Substitutions in a minibinder against an Alternaria beta-lactamase-like protein

The starting design was an 89-residue minibinder modelled against a beta-lactamase-like protein from Alternaria. Structures and binding outcomes alike were computed, not measured.

Target sequence, possibly a single domain: MCALISHPTEGLVLFETGPGKDYPDVWGPQLNDIFARENYCEDHDLDAAIRKTGNDIKDVKAVIMGHLHLDHAGGLEHFRGTDVPIYTHEQELKNAFYSVATKTDLGVYLPTYLQFDLNWKPFHGDGFELNTGLIIRHSPGHTPGLSILQVNLKTSGTWVFTTDQYVIKENYESLATQGWFTRDHASWSRSNQMIHSLQKLTNARLIFGHDRDVLFQYNLAPEYYE

Starting design: RRNRVRVRPIIEDDDDDTIQVRVIFTDDDDDDEDVVTVTGRYRRRRQNNVNVLELTIPDDDDDDLEIRIRIYVDDDDDIIWIDTLRRRR

Predicted complex (target, then binder):
């Protein structure tokens, strides 16, 4: 699941990249068996998915990663060897590279998606404002560096892309954790409280991590975007 | 390195466009707190029917970055939310 944002000054910004076109071949039989749910029947070619919105992936000016699990980082291959900045929280980058180097948390971080010729731009702390109205907020729990994206639109208001902070709407509404998928329940709960407070403050619309309608284009209605 | 930033505003209305802010930095290494008092000009603007006080301090860890402090207050000047976000200068 990913989102494409047309920002008035930053240009095209991509939030997450999906499972990649080499799924299931690169993931191996054991990983494919674990992730063999119907939600992996989506278009695995990020390039083709972006073309369906009337855009070209070569025009993407920045990529923001919520986290670096294999089902979100697969499309990073399109940005190898380019100067396109890949924004991710430093705790996520550290966790991902530590995990592949030491074979801890094996199978959810793939070395083939975590390449040295990507232009990694980590940030630290509670959040990073990439440009006016694009706020990346550290929301740990699912992973140590998971981050959500807040988009403030002039006419349409505030949107929050939660990625895997919430798999389904019930995780948000019931204040229930995701059970065993959550690596750190205490951090998840603090992040959940922050997002609920943010929603009250902004009246934000939430887009959950497994919403199949998340890959959409804001720039087709320029009178609503600046 | 200063990883976490907490803010405790001291709102003194001697000058309508200045506030005093106690900024608390927590170090990555051992949770030592460094406290810096900043007196600065702020902009008051309205966002989602709340008033927002904005000020900026440099990020000592990265010359290309600044820390934007946004203090959200209700009509009684009670604080409802504080942002401490890094951004490019």
């Amino acid at each position: 699941m990913c989102a494409l944002i047309s920002h008035p000054t930053e240009g095209l910004v991509l939030f997450e990249t999906g499972p990649g076109k080499d799924y299931p071949d690169v993931w191996g039989p054991q990983l494919n068996d674990i992730f063999a749910r119907e939600n992996y029947c989506e278009d695995h070619d990020l390039d083709a998915a972006i073309r369906k919105t009337g855009n070209d992936i070569k025009d993407v000016k920045a990529v923001i990663m919520g986290h670096l699990h294999l089902d979100h980082a697969g499309g990073l291959e399109h940005f190898r060897g380019t100067d396109v900045p890949i924004y991710t929280h430093e705790q996520e980058l550290k966790n991902a590279f530590y995990s592949v180097a030491t074979k801890t948390d094996l199978g959810v971080y793939l070395p083939t998606y975590l390449q040295f010729d990507l232009n990694w731009k980590p940030f630290h702390g509670d959040g990073f404002e990439l440009n006016t109205g694009l706020i990346i907020r550290h929301s740990p729990g699912h992973t140590p560096g998971l981050s959500i994206l807040q988009v403030n639109l002039k006419t349409s208001g505030t949107w929050v892309f939660t990625t895997d902070q919430y798999v389904i709407k019930e995780n948000y509404e019931s204040l229930a954790t995701q059970g065993w998928f959550t690596r750190d329940h205490a951090s998840w709960s603090r992040s959940n409280q922050m997002i609920h407070s943010l929603q009250k403050l902004t009246n934000a619309r939430l887009i959950f991590g497994h919403d199949r309608d998340v890959l959409f284009q804001y720039n087709l209605a320029p009178e609503y975007y600046e | 390195r200063r990883n976490r930033v907490r803010v405790r505003p001291i709102i003194e209305d001697d000058d309508d466009d200045t506030i005093q802010v106690r900024v608390i930095f927590t170090d990555d290494d051992d949770d030592d707190e460094d406290v810096v008092t900043v007196t600065g000009r702020y902009r008051r603007r309205r966002q989602n029917n709340v008033n927002v006080l904005e000020l900026t301090i440099p990020d000592d860890d990265d010359d290309d970055l600044e820390i934007r402090i946004r203090i959200y207050v209700d009509d009684d000047d009670d604080i409802i939310w504080i942002d401490t976000l890094r951004r490019r200068r």

The binder's seventh strand ran along a target strand, with Arg86 making backbone hydrogen bonds to the target's Gly127 and Glu129. Binder Trp81 lay against Met194, Ser197, Leu198 and Leu201 on a target helix. Binder Arg1, Arg70 and Asp83 formed salt bridges with the target's Glu90, Glu129 and Arg137, respectively.

Round 1 put tyrosine in place of the binder's Arg45 and phenylalanine in place of Arg86. Computed binding went up. Tyr45, on the fourth strand, reached the target's Tyr224, where arginine had made no lasting contact. Phe86 gave up a hydrogen bond to the target's His124 but lay against that residue and Gly125, keeping the strand pairing. Either ring may have helped by covering target surface. This became the working design.

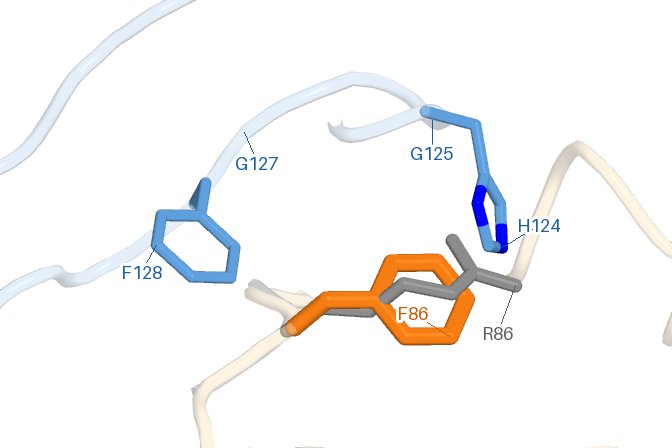
Phenylalanine (orange) in place of Arg86 (gray), with target His124, Gly125, Gly127 and Phe128 in blue. Dashes in these pictures mark polar contacts in a single prediction; some don't hold up in repeat predictions, and the text doesn't count them.

With tyrosine in place of binder Asp59 and asparagine in place of Arg88, round 2 scored above the working design. Loop position 59, previously out of contact, now rested on the target's His124, while residue 88 only grazed the target before and after. Binder Asn3 also gained hydrogen bonds to target Glu90 and His124. Fuller coverage of the histidine was a plausible cause, and both substitutions were kept.

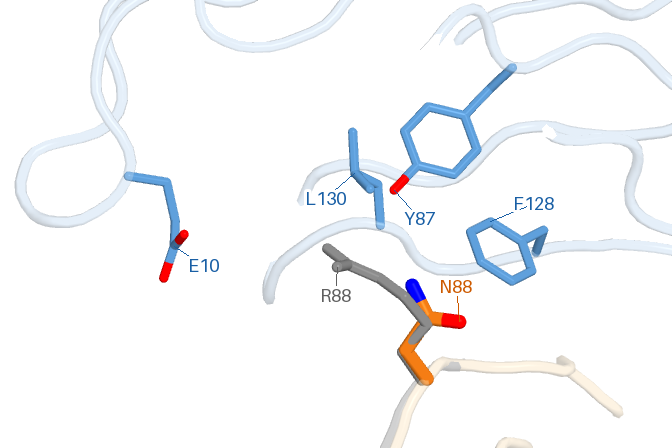
Asparagine in place of Arg88, with target Glu10, Tyr87, Phe128 and Leu130.

Round 3 tried tyrosine in place of binder Arg44, leucine in place of Gln47 and aspartate in place of Tyr59. Predicted affinity was far lower, and the set was dropped. The fourth-strand substitutions removed Gln47's contact with target Tyr224 and Arg44's glancing ones nearby. Asp59 no longer reached the target's His124, and binder Asn3 lost its new hydrogen bonds.

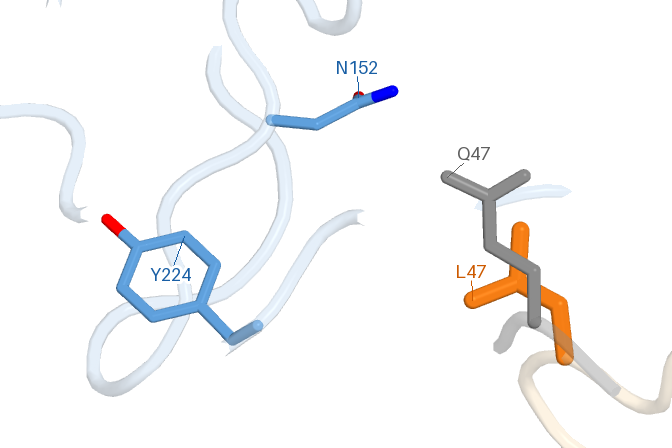
Leucine in place of Gln47, with target Asn152 and Tyr224.

Lysine in place of binder Arg44, glutamate in place of Arg70 and valine in place of Phe86 sent computed binding sharply down in round 4. Lys44 made no stable contact. Glu70, on the sixth strand, lost the salt bridge to target Glu129 and may have been repelled by it. Phe86 had by now been covering the target's His124, Gly125 and Phe128; the smaller valine reached only Phe128. The working design stood.

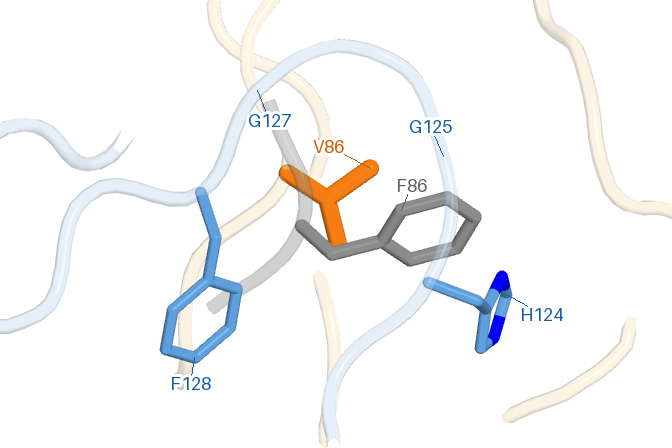
Valine in place of Phe86, with target His124, Gly125, Gly127 and Phe128.

In round 5, phenylalanine in place of binder Leu65 and methionine in place of Leu85 were predicted to destabilize the complex. Phe65, on the sixth strand, pressed against target His124 and Phe128, which leucine had only brushed. Met85 traded target Glu129 for Phe128, and binder Arg68 lost a salt bridge to Glu129. The added packing apparently did not offset the losses, and neither substitution was kept.

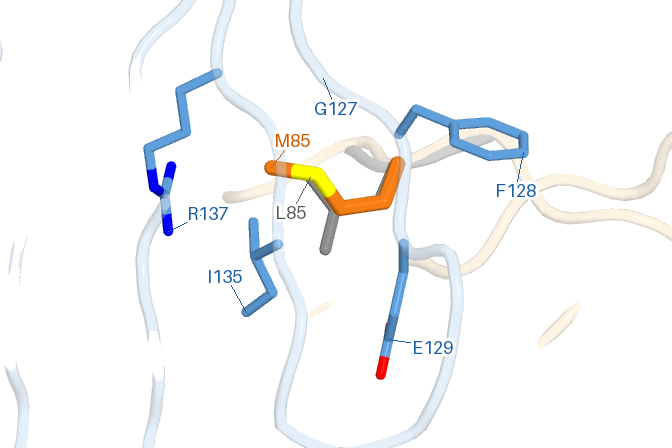
Methionine in place of Leu85, with target Gly127, Phe128, Glu129 and Ile135.

Round 6 introduced glutamate in place of binder Arg4 and lysine in place of Arg46, and scored below the working design, which was retained. Arg4, on the first strand, had formed a salt bridge with target Asp126. Reversing its charge removed that attraction, and its neighbour Asn3 also lost hydrogen bonds. Position 46 stayed marginal, making the reversal the likelier cause.

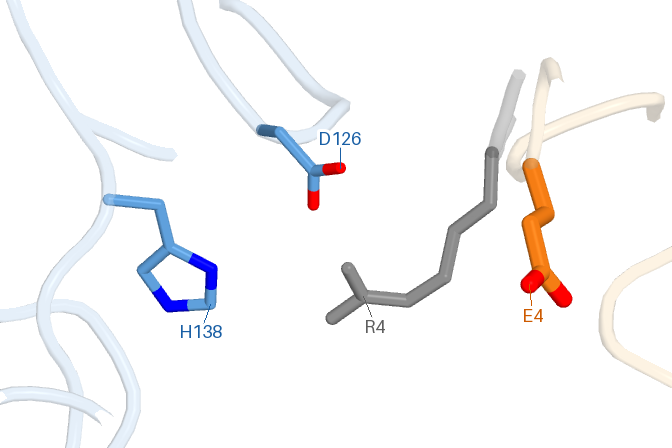
Glutamate in place of Arg4, with target Asp126 and His138.

For valine in place of binder Leu85 and leucine in place of Phe86, in round 7, predicted affinity was lower. Val85 kept target Gly127 but lost Glu129 and Ile135, and Leu86 kept His124 but lost Gly125 and Phe128. The backbone pairing survived, suggesting that the smaller side chains left too much surface uncovered. Both were discarded.

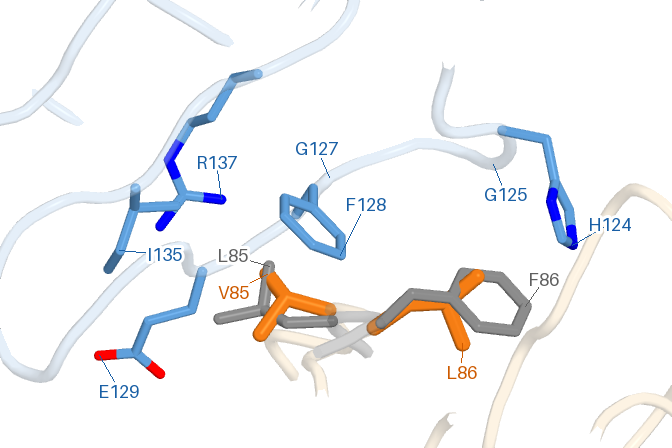
Leucine in place of Phe86 and valine in place of Leu85, with target His124, Gly125, Phe128 and Ile135.

Round 8 placed valine at binder Tyr45 and asparagine at Phe86, and computed binding went down. Val45 lost contact with target Tyr224. Asn86 hydrogen-bonded to the backbone of target His124, but this seemed poor compensation for the packing of the two rings, which were kept.

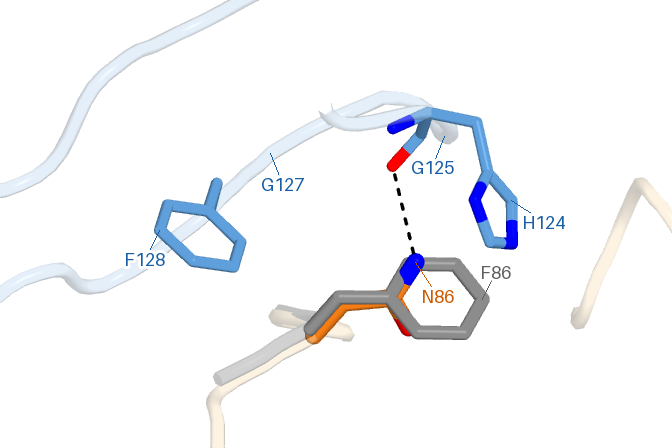
Asparagine in place of Phe86, with target His124, Gly125, Gly127 and Phe128.

Serine in place of binder Ile11, leucine in place of Ile57 and glycine in place of Asp77 were predicted to stabilize the complex in round 9. These positions, on the first strand, the fifth strand and a loop, had no lasting target contact before or after, and binder Asn48 lost its contact with target Thr202. The contacts did not explain the gain. All three entered the working design.

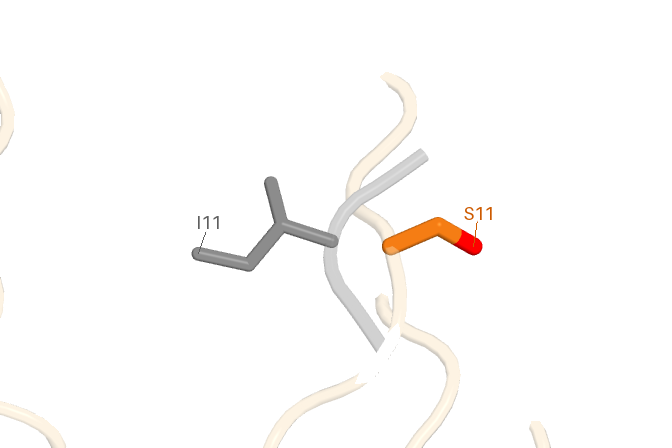
Serine in place of Ile11, with no target residue close enough to draw.

Round 10, with proline in place of binder Asp28 and tryptophan in place of Phe86, scored below the new working design and was set aside. Proline removed a loop charge that had sat close to the like-charged target Glu90, but also a hydrogen bond to Gln91. Trp86 packed only against target His124, and binder Tyr59 lost contact with that histidine, perhaps crowded by the larger ring.

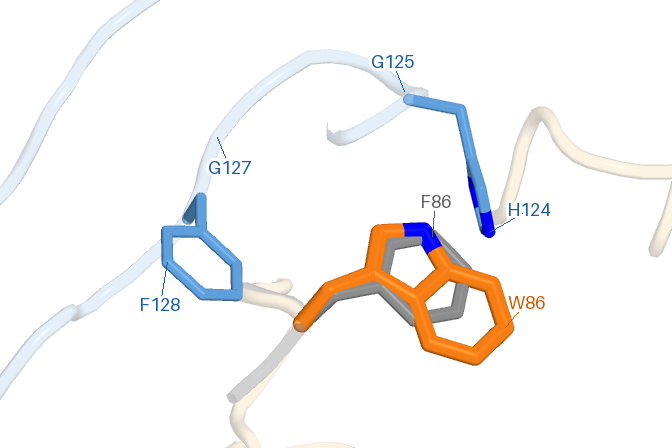
Tryptophan in place of Phe86, with target His124, Gly125, Gly127 and Phe128.

In round 11, methionine in place of binder Asp83 and threonine in place of Arg87 left predicted affinity much lower. Both seventh-strand positions stayed in contact: Met83 lay against target Arg137, and Thr87 hydrogen-bonded to the backbone of Glu129. Each had lost a salt bridge to that same partner, however, suggesting that charge mattered here. The charged residues were retained.

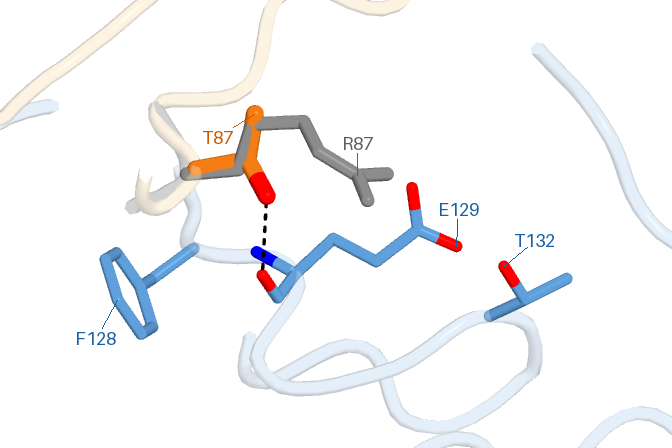
Threonine in place of Arg87, with target Phe128, Glu129 and Thr132.

Round 12 combined asparagine in place of binder Tyr59, leucine in place of Arg70 and aspartate in place of Asn88. Computed binding went down steeply, and none was kept. Asn59 lost the packing against target His124, and the uncharged Leu70 lost the salt bridge to Glu129. Position 88 remained peripheral, so the other two were the likelier causes.

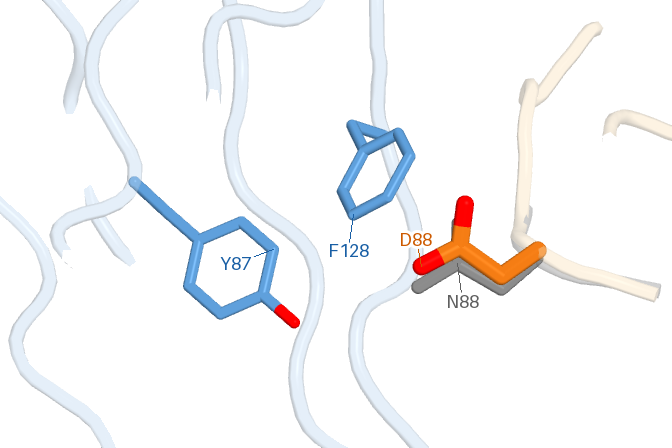
Aspartate in place of Asn88, with target Tyr87 and Phe128.

Tryptophan in place of binder Asp28, glutamine in place of Asp83 and tyrosine in place of Arg87 scored far below the working design in round 13, and were dropped. The complex could not be modelled reliably, so the new contacts were unknown. Removing the charges that had paired with target Arg137 and Glu129 may have contributed.

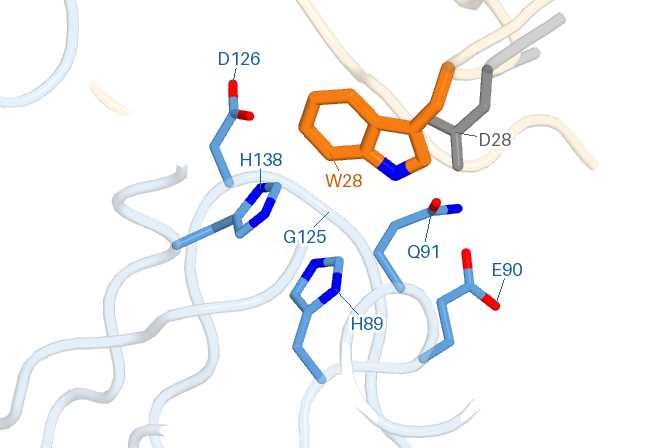
Tryptophan in place of Asp28, with target Glu90, Gln91 and Asp126.

Round 14 put tyrosine in place of both Asn48 and Leu85 of the binder, and methionine in place of Phe86. The set was predicted to destabilize the complex greatly. Tyr48, in a loop, extended its contact from target Leu201 to Thr202 and Asn203, and Tyr85 kept leucine's partners. Met86, though, lost target Gly125 and Phe128, and binder Asn3 lost its hold on Glu90 and His124. The contacts only partly explained so large a fall, and the working design stood.

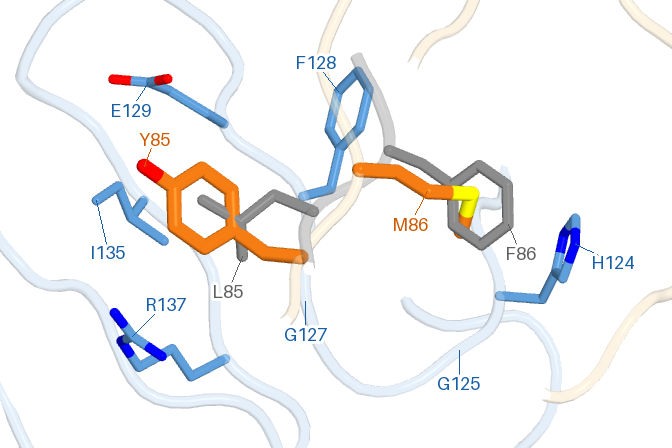
Methionine in place of Phe86 and tyrosine in place of Leu85, with target His124, Gly125, Phe128 and Ile135.

With tyrosine in place of both binder Leu65 and Phe86, and isoleucine in place of Arg87, predicted affinity was far lower in round 15. Tyr65 gained a hydrogen bond to the backbone of target Pro122 and packed against His124 and Phe128. Tyr86 kept His124 and Gly125 but lost Phe128. Ile87 still touched target Glu129 but could not form a salt bridge, and binder Asn3 again lost contacts. Nothing was carried forward.

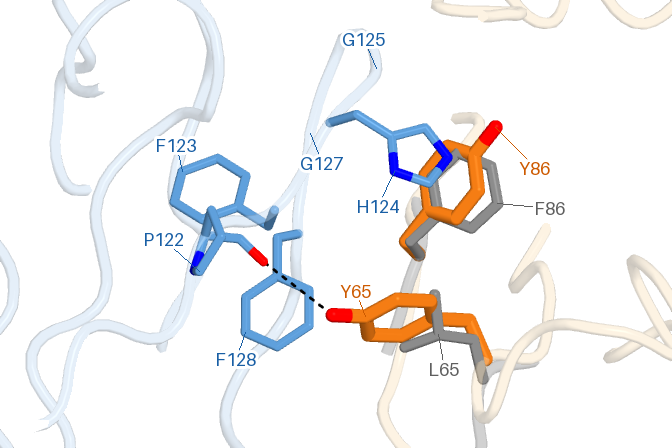
Tyrosine in place of Phe86 and of Leu65, with target Pro122, His124, Gly125 and Phe128.

Round 16 tried leucine in place of binder Arg1 and tyrosine in place of Arg70, and computed binding went down sharply. Leu1 lost the salt bridge to target Glu90 and the contacts with His124. Tyr70 offered target Glu129 only a neutral hydrogen bond, binder Arg68 lost its salt bridge, and Trp81 lost part of its helix contact. The arginines were retained.

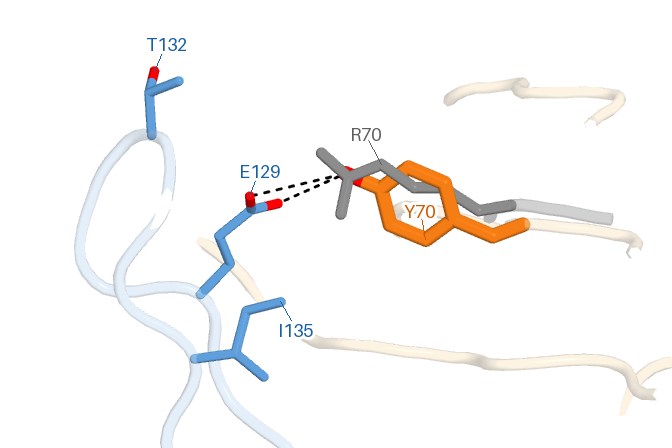
Tyrosine in place of Arg70, with target Glu129, Thr132 and Ile135.

The best design came from round 9 and carried Ser11, Tyr45, Leu57, Tyr59, Gly77, Phe86 and Asn88. Its predicted affinity was much higher than the starting design's, and its interface was modelled with confidence.

Final design: RRNRVRVRPISEDDDDDTIQVRVIFTDDDDDDEDVVTVTGRYRRYRQNNVNVLELTLPYDDDDDLEIRIRIYVDDDGDIIWIDTLFRNR

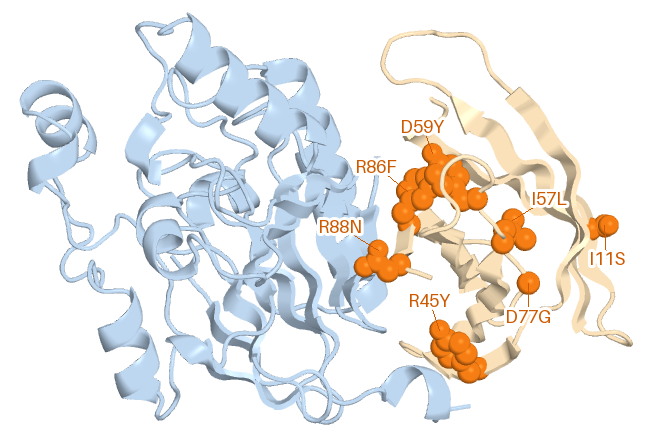
The final complex, with the target pale blue, the binder pale orange and the substituted side chains as orange spheres.

No substitution was tested alone, so preferences at single positions remained inferences. The predictions favored a binder strand paired with target Gly127 and Glu129, carrying leucine at 85 against Ile135 and phenylalanine at 86 across His124, Gly125 and Phe128. They favored surrounding His124 with binder Tyr59, Asn3 and Arg1. Binder Trp81, Tyr72 and Ile80 covered the helix around target Leu201, though they were never varied.

The predictions also favored complementary charges: binder arginines at 68, 70 and 87 for target Glu129, Arg1 for Glu90, and Asp83 for Arg137. They weighed against neutralizing or reversing these charges, placing an acid at binder position 4 near target Asp126, putting a ring at 65, or replacing Leu85 or Phe86, even when the variant gained contacts elsewhere.